The binder covers a helical face of a response regulator receiver protein from Hirschia, where exposed hydrophobic side chains sit among acidic ones. The binder is a nanobody, numbered sequentially along its chain. Nothing here has been made or tested, so all structures and binding outcomes are predictions.

Target sequence: MVIDNAQKSRARNPSILVVDDHANISKLVEAYIIKAGLSHIRIQHADCLEIACLKIESDTPDLILLDNLLPPHFDFRQSIKELDGAFSGPIILFSSEIPINIGEEDADQRLAAIISKDDISSKNFIETIQQQISI

Starting nanobody: QVKLEESGGGLVQAGGSLRLSCAASGRTSGISIMGWFRQTPGKERELVAAIGVTSDLIHYADSVKGRFTISRDNAKSTVYLQMNSLKPEDTAVYYCAAHDSSSGEFYWGPGTQVTVSS

Folding the sequences together gives this model.
Amino acid sequence: MVIDNAQKSRARNPSILVVDDHANISKLVEAYIIKAGLSHIRIQHADCLEIACLKIESDTPDLILLDNLLPPHFDFRQSIKELDGAFSGPIILFSSEIPINIGEEDADQRLAAIISKDDISSKNFIETIQQQISI
Amino acid sequence: QVKLEESGGGLVQAGGSLRLSCAASGRTSGISIMGWFRQTPGKERELVAAIGVTSDLIHYADSVKGRFTISRDNAKSTVYLQMNSLKPEDTAVYYCAAHDSSSGEFYWGPGTQVTVSS
């Protein structure tokens, strides 16, 4: 029988990196993760892409939640370009508003999912997180 | 292509201060950000502080905010970490790092030991 060696070799709890220029967003994500009984998931925060790249290098996350508006970028697609060289895992767009024309550009195909910040309290938020980390 | 060299580590009593320096040499023109990481045995490497080379970016880990100050001297290609009000929990090997955002390359120093006695 072949056993999934990647799961057996995991030495630490999975982690989510929240990339958002508002620090309270990562705290909210952590609160809802804990409320859902998933307190083993570590939550990290980066308020800009430069810090995100440093954190990816030191402790690669299992999932990134990426804000659409991340100054100086006004569109997540610019942020994807900077992240692609540093991170190959799943990225979820975590935005207050869903960008118009999503699905029409190559950068959009990089996204594993799209979640509105308004849905952070929803069952769908937690289920989407679990799908990306549990796999 | 880029060489980083840390200095200023050592042994200090709790409540004391140390200043770390990191000098960068070689092909440094592409470096966009420099910073300090620390690692204790058996734990992940932790980002402590970072500073933009060409930007006003300054970042601190929550555990060091208000106690540590990062600064730079671009003429000397040197970054400093002033560590005040040191705690035993700050004991670690401190590594300087630099990121060339155009190439994606990371550069690391050999590390300097900081030991804070209780």

At the start, the nanobody's CDR loops and framework surround the target's Ile51 and Leu54, with Glu50 and Glu57 alongside. Each round makes substitutions in the template, the best nanobody so far, and is judged against it.

## Round 1: positions 59 and 106

The predicted effect of His59 to Trp in CDR2 with Phe106 to Arg in CDR3 is strongly detrimental. In the template, His59 rests on the target's Ile51, and Phe106 on its Leu54 and Glu57. The variant has no reliable placement and is dropped. Extra bulk or a charge beside the leucine could be responsible.

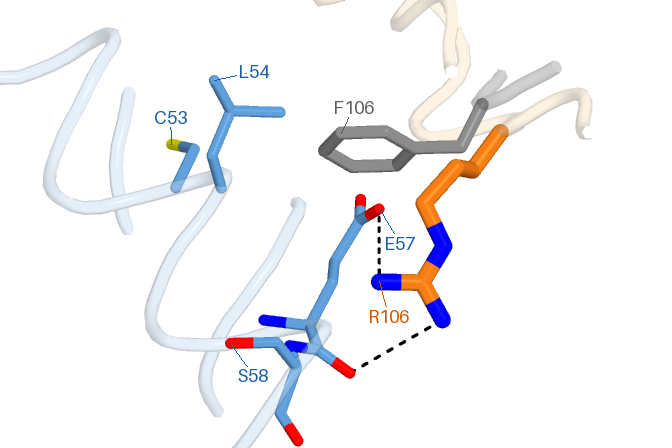
Phe106 to Arg near the target's Cys53, Leu54, Glu57 and Ser58, with the old side chain gray, the new one orange and target residues blue. Here and below, any dashes link polar atoms that lie close in one sampled model; a bond that most other predictions lack is treated as absent in the text.

## Round 2: position 59

Think of His59 to Thr as a large predicted downgrade. Threonine is shorter and may cover the target's Ile51 less well in this template, but no dependable complex emerges to show it. The template is unchanged.

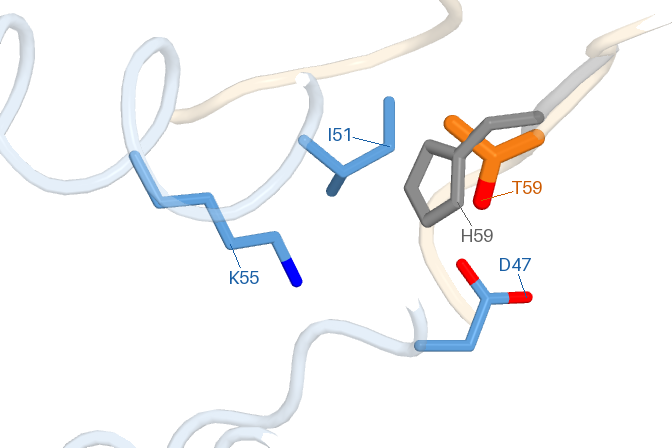
His59 to Thr near the target's Asp47, Ile51 and Lys55.

## Round 3: position 99

In this binder, His99 to Arg in CDR3 boosts predicted binding. Histidine only grazes the target's Cys53 and Leu54, whereas arginine lies against Cys53 and forms a salt bridge with Glu50. A long, positively charged side chain appears to suit this acidic edge. Arg99 enters the template.

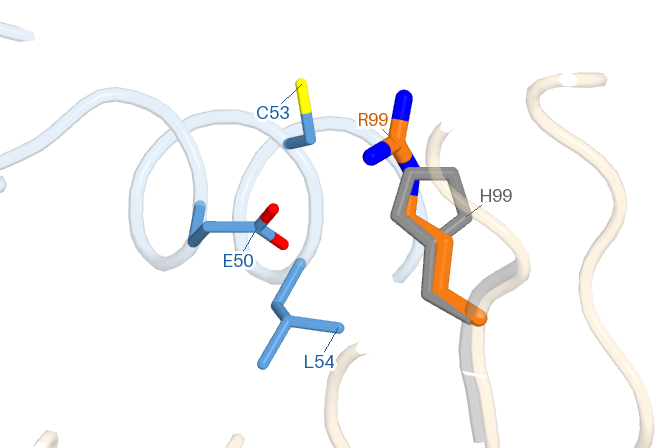
His99 to Arg beside the target's Glu50, Cys53 and Leu54.

## Round 4: positions 59 and 99

With His59 to Asn and Arg99 to Glu in place, the target is predicted to be engaged far worse than by the template. The variant finds no convincing fit and is discarded. Glutamate puts a negative charge where arginine pairs with the target's Glu50, so repulsion is plausible, though Asn59 may contribute.

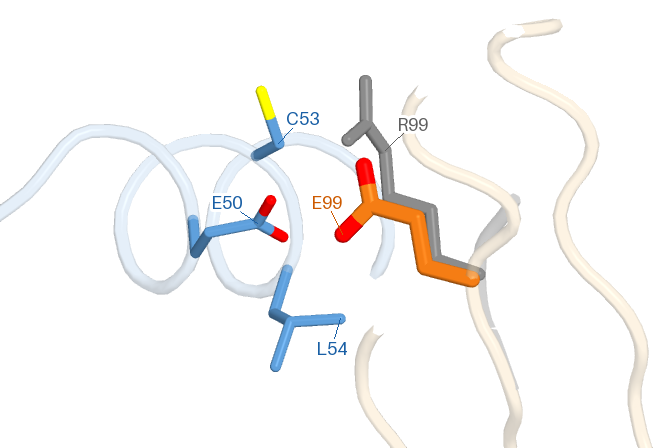
Arg99 to Glu, laid onto the template's pose, near the target's Glu50, Cys53 and Leu54.

## Round 5: positions 33 and 101

The variant with Ile33 to Val in CDR1 and Ser101 to Arg in CDR3 is expected to engage the target about as strongly as the template. Valine keeps the contact with the target's Leu54 and adds Glu50. Where serine skims Glu50, arginine forms salt bridges with both Glu50 and Glu82. The binder's Leu57, however, loses the target's Cys48. Gains and losses may cancel, and neither substitution is kept.

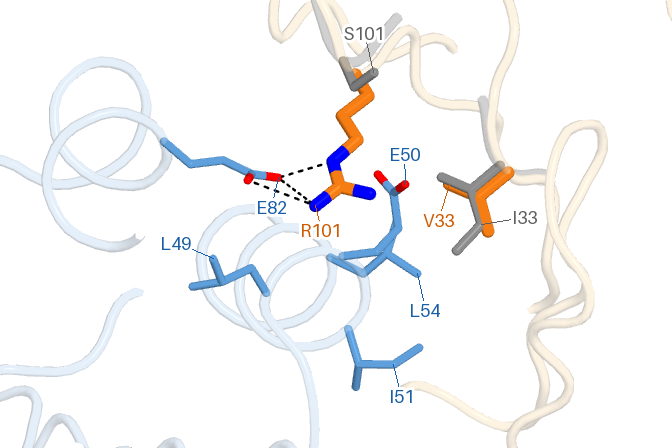
Ile33 to Val and Ser101 to Arg around the target's Glu50, Ile51, Leu54 and Glu82.

## Round 6: positions 57 and 106

The modelled effect of Leu57 to Ile in CDR2 with Phe106 to Asn is favorable. Isoleucine keeps the target's Cys48 but gives up Ile51. Asparagine stays against the target's Leu54, like phenylalanine, and adds hydrogen bonds to Glu57 and the Cys53 backbone, which a phenyl ring cannot make.

The neighbors shift too: the binder's Ile33 and Ala50 reach the target's Ile51, Phe37 reaches Lys55, and Ile33 and Leu47 leave Leu54. The hydrogen bonds are an attractive explanation, but neither substitution is isolated. Both join the template.

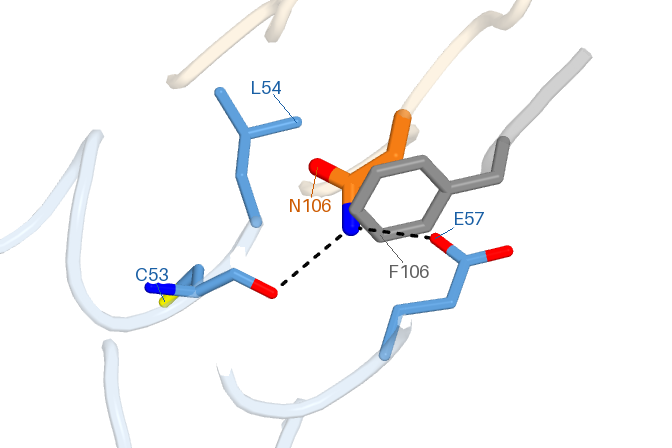
Phe106 to Asn beside the target's Cys53, Leu54 and Glu57.

## Round 7: positions 97 and 99

Ala97 to Val with Arg99 to Tyr, both in CDR3, amounts to a steep downgrade in predicted binding. In the template, Ala97 touches the target's Leu54, and Arg99 now lies along Glu50, Cys53 and Leu54 with a salt bridge to Glu82. Tyrosine lacks that charge, and valine may crowd the leucine. The variant cannot be placed with confidence and is set aside.

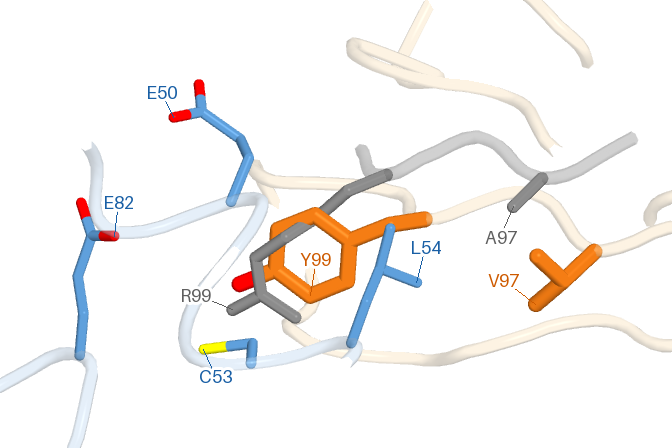
Arg99 to Tyr and Ala97 to Val near the target's Glu50, Cys53, Leu54 and Glu82.

## Round 8: positions 33 and 106

Here, Ile33 to Lys with Asn106 to Lys sharply reduces predicted binding. Although the face is acidic, the lysines replace a hydrophobic contact with the target's Ile51 and an amide bonded to Glu57 and the Cys53 backbone. Charge may be a poor exchange for that local fit, though no trustworthy complex is available to check. The template stands.

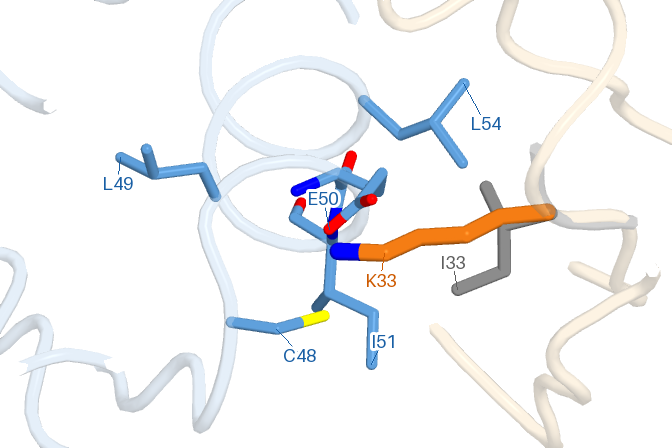
Ile33 to Lys, laid onto the template's pose, near the target's Cys48, Glu50, Ile51 and Leu54.

## Round 9: positions 57 and 99

With Ile57 to Leu and Arg99 to Lys, modelled engagement is far worse than the template's. Both are conservative, and leucine merely restores the starting residue beside the target's Cys48. Lysine keeps the charge but may reach the target's Glu82 less well. The binding position is uncertain, so contacts cannot explain the size of the loss. Neither is retained.

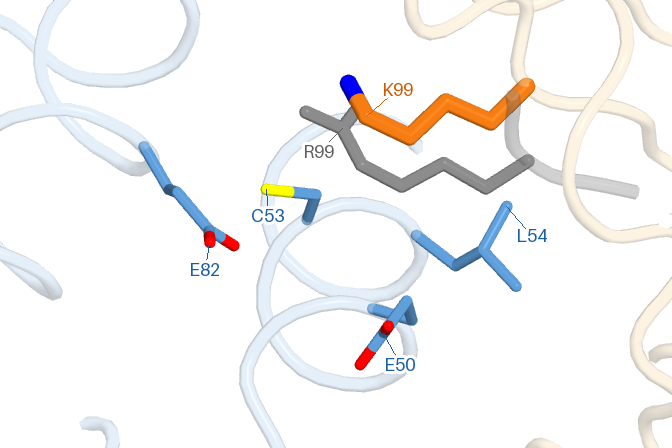
Arg99 to Lys near the target's Glu50, Cys53, Leu54 and Glu82.

## Round 10: positions 99 and 106

The variant with Arg99 to Gly and Asn106 to Asp is predicted to bind much less strongly than the template. Glycine removes the side chain that pairs with the target's Glu82. Aspartate cannot donate asparagine's hydrogen bonds and probably repels the target's Glu57. No credible complex results, and the pair is dropped.

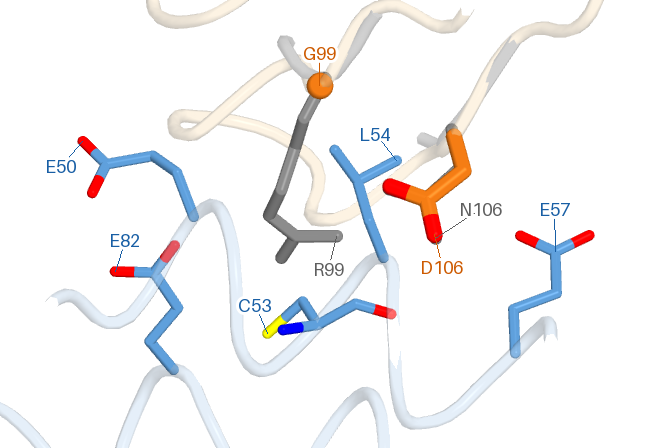
Asn106 to Asp and Arg99 to Gly, laid onto the template's pose, near the target's Glu50, Cys53, Glu57 and Glu82.

## Round 11: positions 99 and 106

The computed effect of Arg99 to Tyr with Asn106 to Ser is severely detrimental. Tyrosine forfeits the salt bridge to the target's Glu82, while serine may be too short to span Glu57 and the Cys53 backbone. With the variant's placement unresolved, these remain inferences. The template carries on.

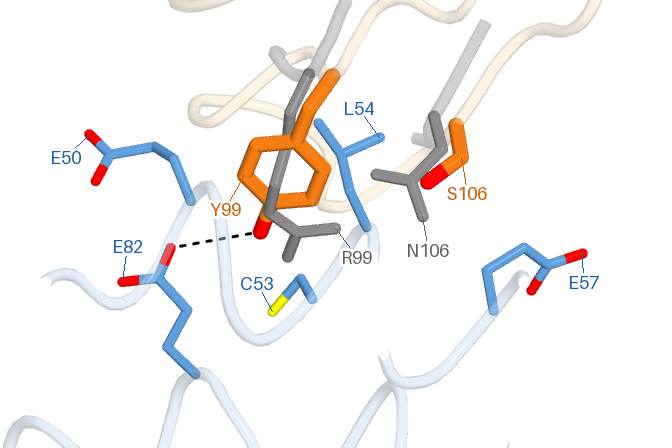
Arg99 to Tyr and Asn106 to Ser near the target's Glu50, Cys53, Glu57 and Glu82.

## Round 12: positions 32 and 59

Think of Ser32 to Tyr in CDR1 with His59 to Arg as a major predicted downgrade. Ser32 brushes the target's Glu50, while His59 touches Ile51 and now hydrogen-bonds to Asp47. Both replacements are larger and may not fit, even with an acid available to arginine. The variant settles into no clear position and is discarded.

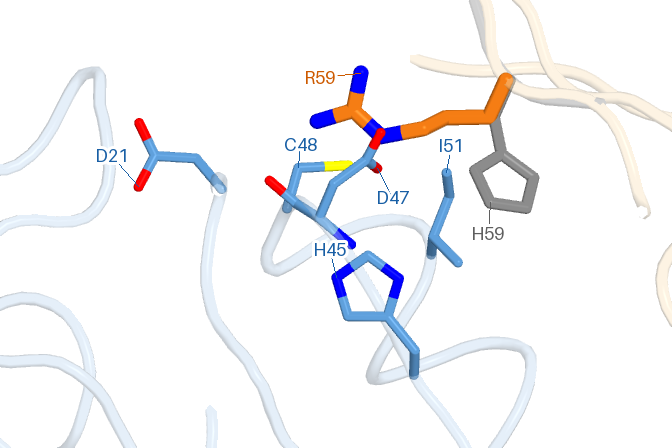
His59 to Arg, laid onto the template's pose, near the target's His45, Asp47, Cys48 and Ile51.

## Round 13: positions 98 and 106

In this binder, Ala98 to Gly in CDR3 with Asn106 to Ser greatly reduces predicted binding. Glycine loses alanine's faint contact with the target's Leu54. Serine still touches Glu57, but asparagine's hydrogen bonds and Leu54 contact are gone.

Elsewhere, the binder's Ile33 gains the target's Leu54, and Ile57 gains Glu50 and Ile51, while Phe37 loses Lys55, Ala50 loses Ile51 and Arg99 loses Glu50. The missing hydrogen bonds probably matter, though glycine may also loosen the loop. Neither substitution is kept.

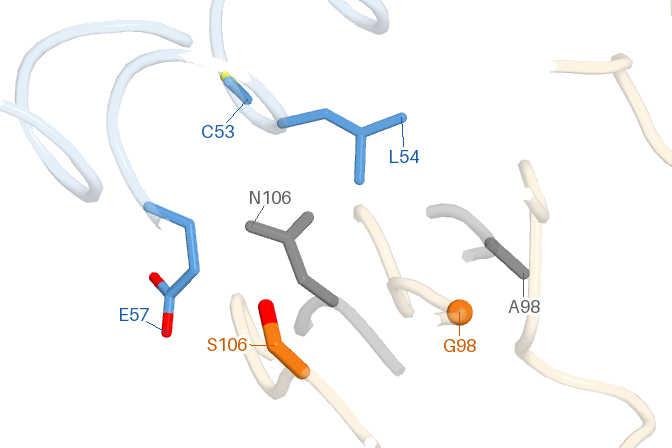
Asn106 to Ser and Ala98 to Gly near the target's Cys53, Leu54 and Glu57.

## Round 14: positions 59 and 104

With His59 to Thr and Gly104 to Lys in CDR3, the target is predicted to be engaged better than by the template. Threonine keeps the target's Ile51 but gives up the hydrogen bond to Asp47. Where glycine has no lasting contact, lysine hydrogen-bonds to the backbone of the target's Lys81. The binder's Trp108 also gains the target's Leu54.

Thr59 alone fares badly in round 2, so its effect seems to depend on context. Lys104 may be driving the gain, or the earlier substitutions may make threonine acceptable. Both enter the template.

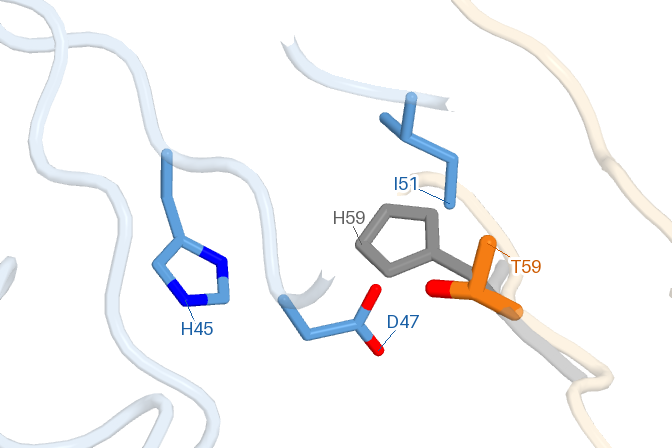
His59 to Thr near the target's His45, Asp47 and Ile51.

## Round 15: positions 32 and 99

The variant with Ser32 to Gly and Arg99 to Lys is expected to bind less strongly than the template. Glycine loses serine's contact with the target's Glu50. Lysine keeps Glu50 and Cys53 and adds Leu54, but makes no salt bridge to Glu82. The binder's Ile33 picks up the target's Cys48. Charge alone appears not to reproduce arginine's role, although Gly32 may share the cost. The template is unchanged.

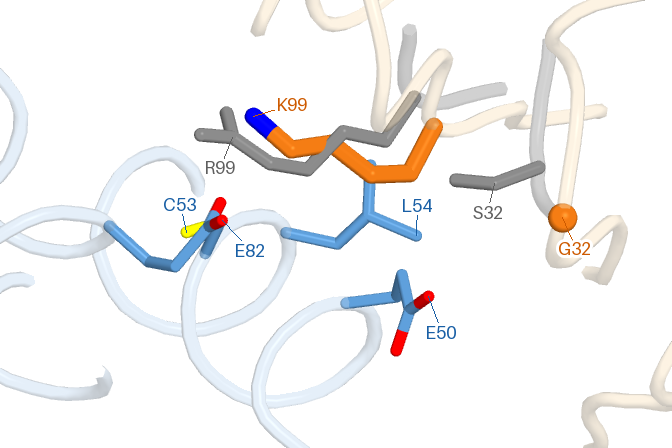
Arg99 to Lys and Ser32 to Gly near the target's Glu50, Cys53, Leu54 and Glu82.

## Round 16: positions 32 and 106

The predicted effect of Ser32 to Tyr with Asn106 to Tyr is heavily detrimental. Rings replace small polar side chains beside the target's Glu50 and Glu57, and no reliable complex emerges. The starting design accommodates phenylalanine at 106, so lost hydrogen bonds or crowding at 32 seem likelier causes than bulk at 106 alone. Both are dropped.

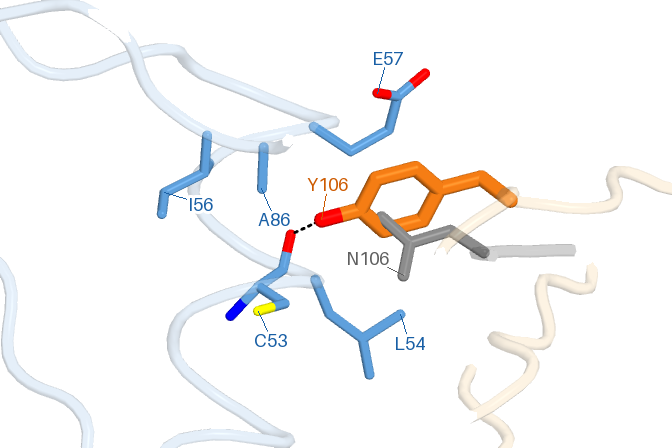
Asn106 to Tyr near the target's Cys53, Leu54, Ile56 and Glu57.

## Round 17: positions 97 and 99

Ala97 to Leu with Arg99 to Leu is a large downgrade in modelled binding. Leu97 may overfill the space against the target's Leu54, and Leu99 offers no charge to Glu50 or Glu82. The variant's placement is too uncertain to separate these possibilities, and the template stays.

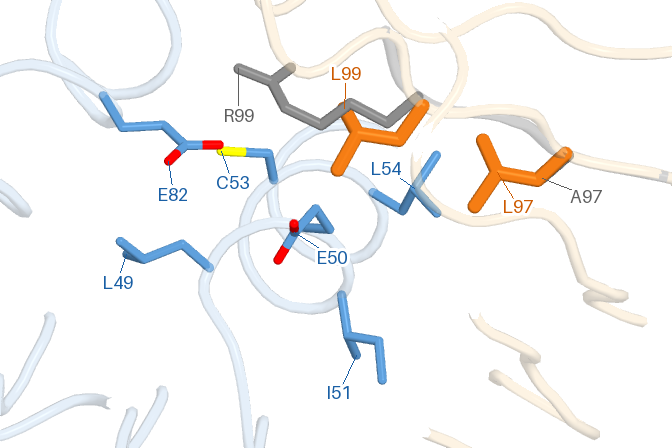
Arg99 to Leu and Ala97 to Leu, laid onto the template's pose, near the target's Glu50, Cys53, Leu54 and Glu82.

## Round 18: positions 99 and 104

Here, Arg99 to Tyr with Lys104 to Tyr markedly reduces predicted binding. The pair removes the side chains that reach the target's Glu82 and Lys81 backbone, plausibly weakening CDR3's hold on that edge. No convincing complex is found, and neither is kept.

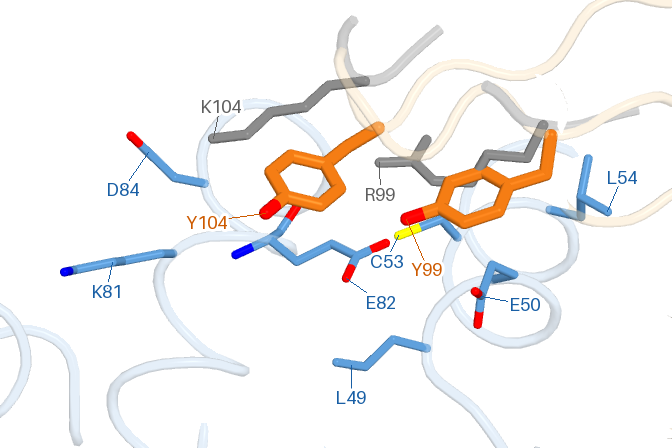
Arg99 to Tyr and Lys104 to Tyr near the target's Glu50, Lys81, Glu82 and Asp84.

## What the predictions favor

The best design comes from round 14 and carries Leu57 to Ile, His59 to Thr, His99 to Arg, Gly104 to Lys and Phe106 to Asn. Its interface is modelled with confidence, and its predicted binding is far better than the starting nanobody's.

Final nanobody: QVKLEESGGGLVQAGGSLRLSCAASGRTSGISIMGWFRQTPGKERELVAAIGVTSDIITYADSVKGRFTISRDNAKSTVYLQMNSLKPEDTAVYYCAARDSSSKENYWGPGTQVTVSS

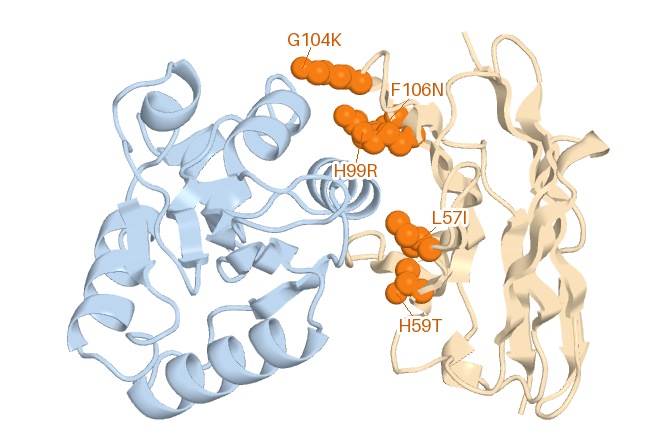
The final complex, with the target pale blue, the binder pale orange and side chains that differ from the start as orange spheres.

The predictions favor close, largely hydrophobic cover for the center of this face. The binder's Ile33, Ala50 and Thr59 meet the target's Ile51, while Phe37, Ala97 and Trp108 meet Leu54, and Ile57 meets Cys48.

Around that center, they favor hydrogen-bond donors of the right reach. Arginine at binder position 99, beside the target's Glu50 and Glu82, has the clearest support as the only gain from a lone substitution. Asparagine at 106 serves the target's Glu57 and Cys53 backbone, and lysine at 104 reaches the Lys81 backbone, though each arrives with a partner.

Avoid replacing the binder's Arg99 or Asn106, especially with acids, and be wary of larger residues at 32, 59 and 97, remembering that these warnings come from paired substitutions. Extra positive charge is not enough in itself: the predictions favor it where it finds a partner without disturbing the hydrophobic center.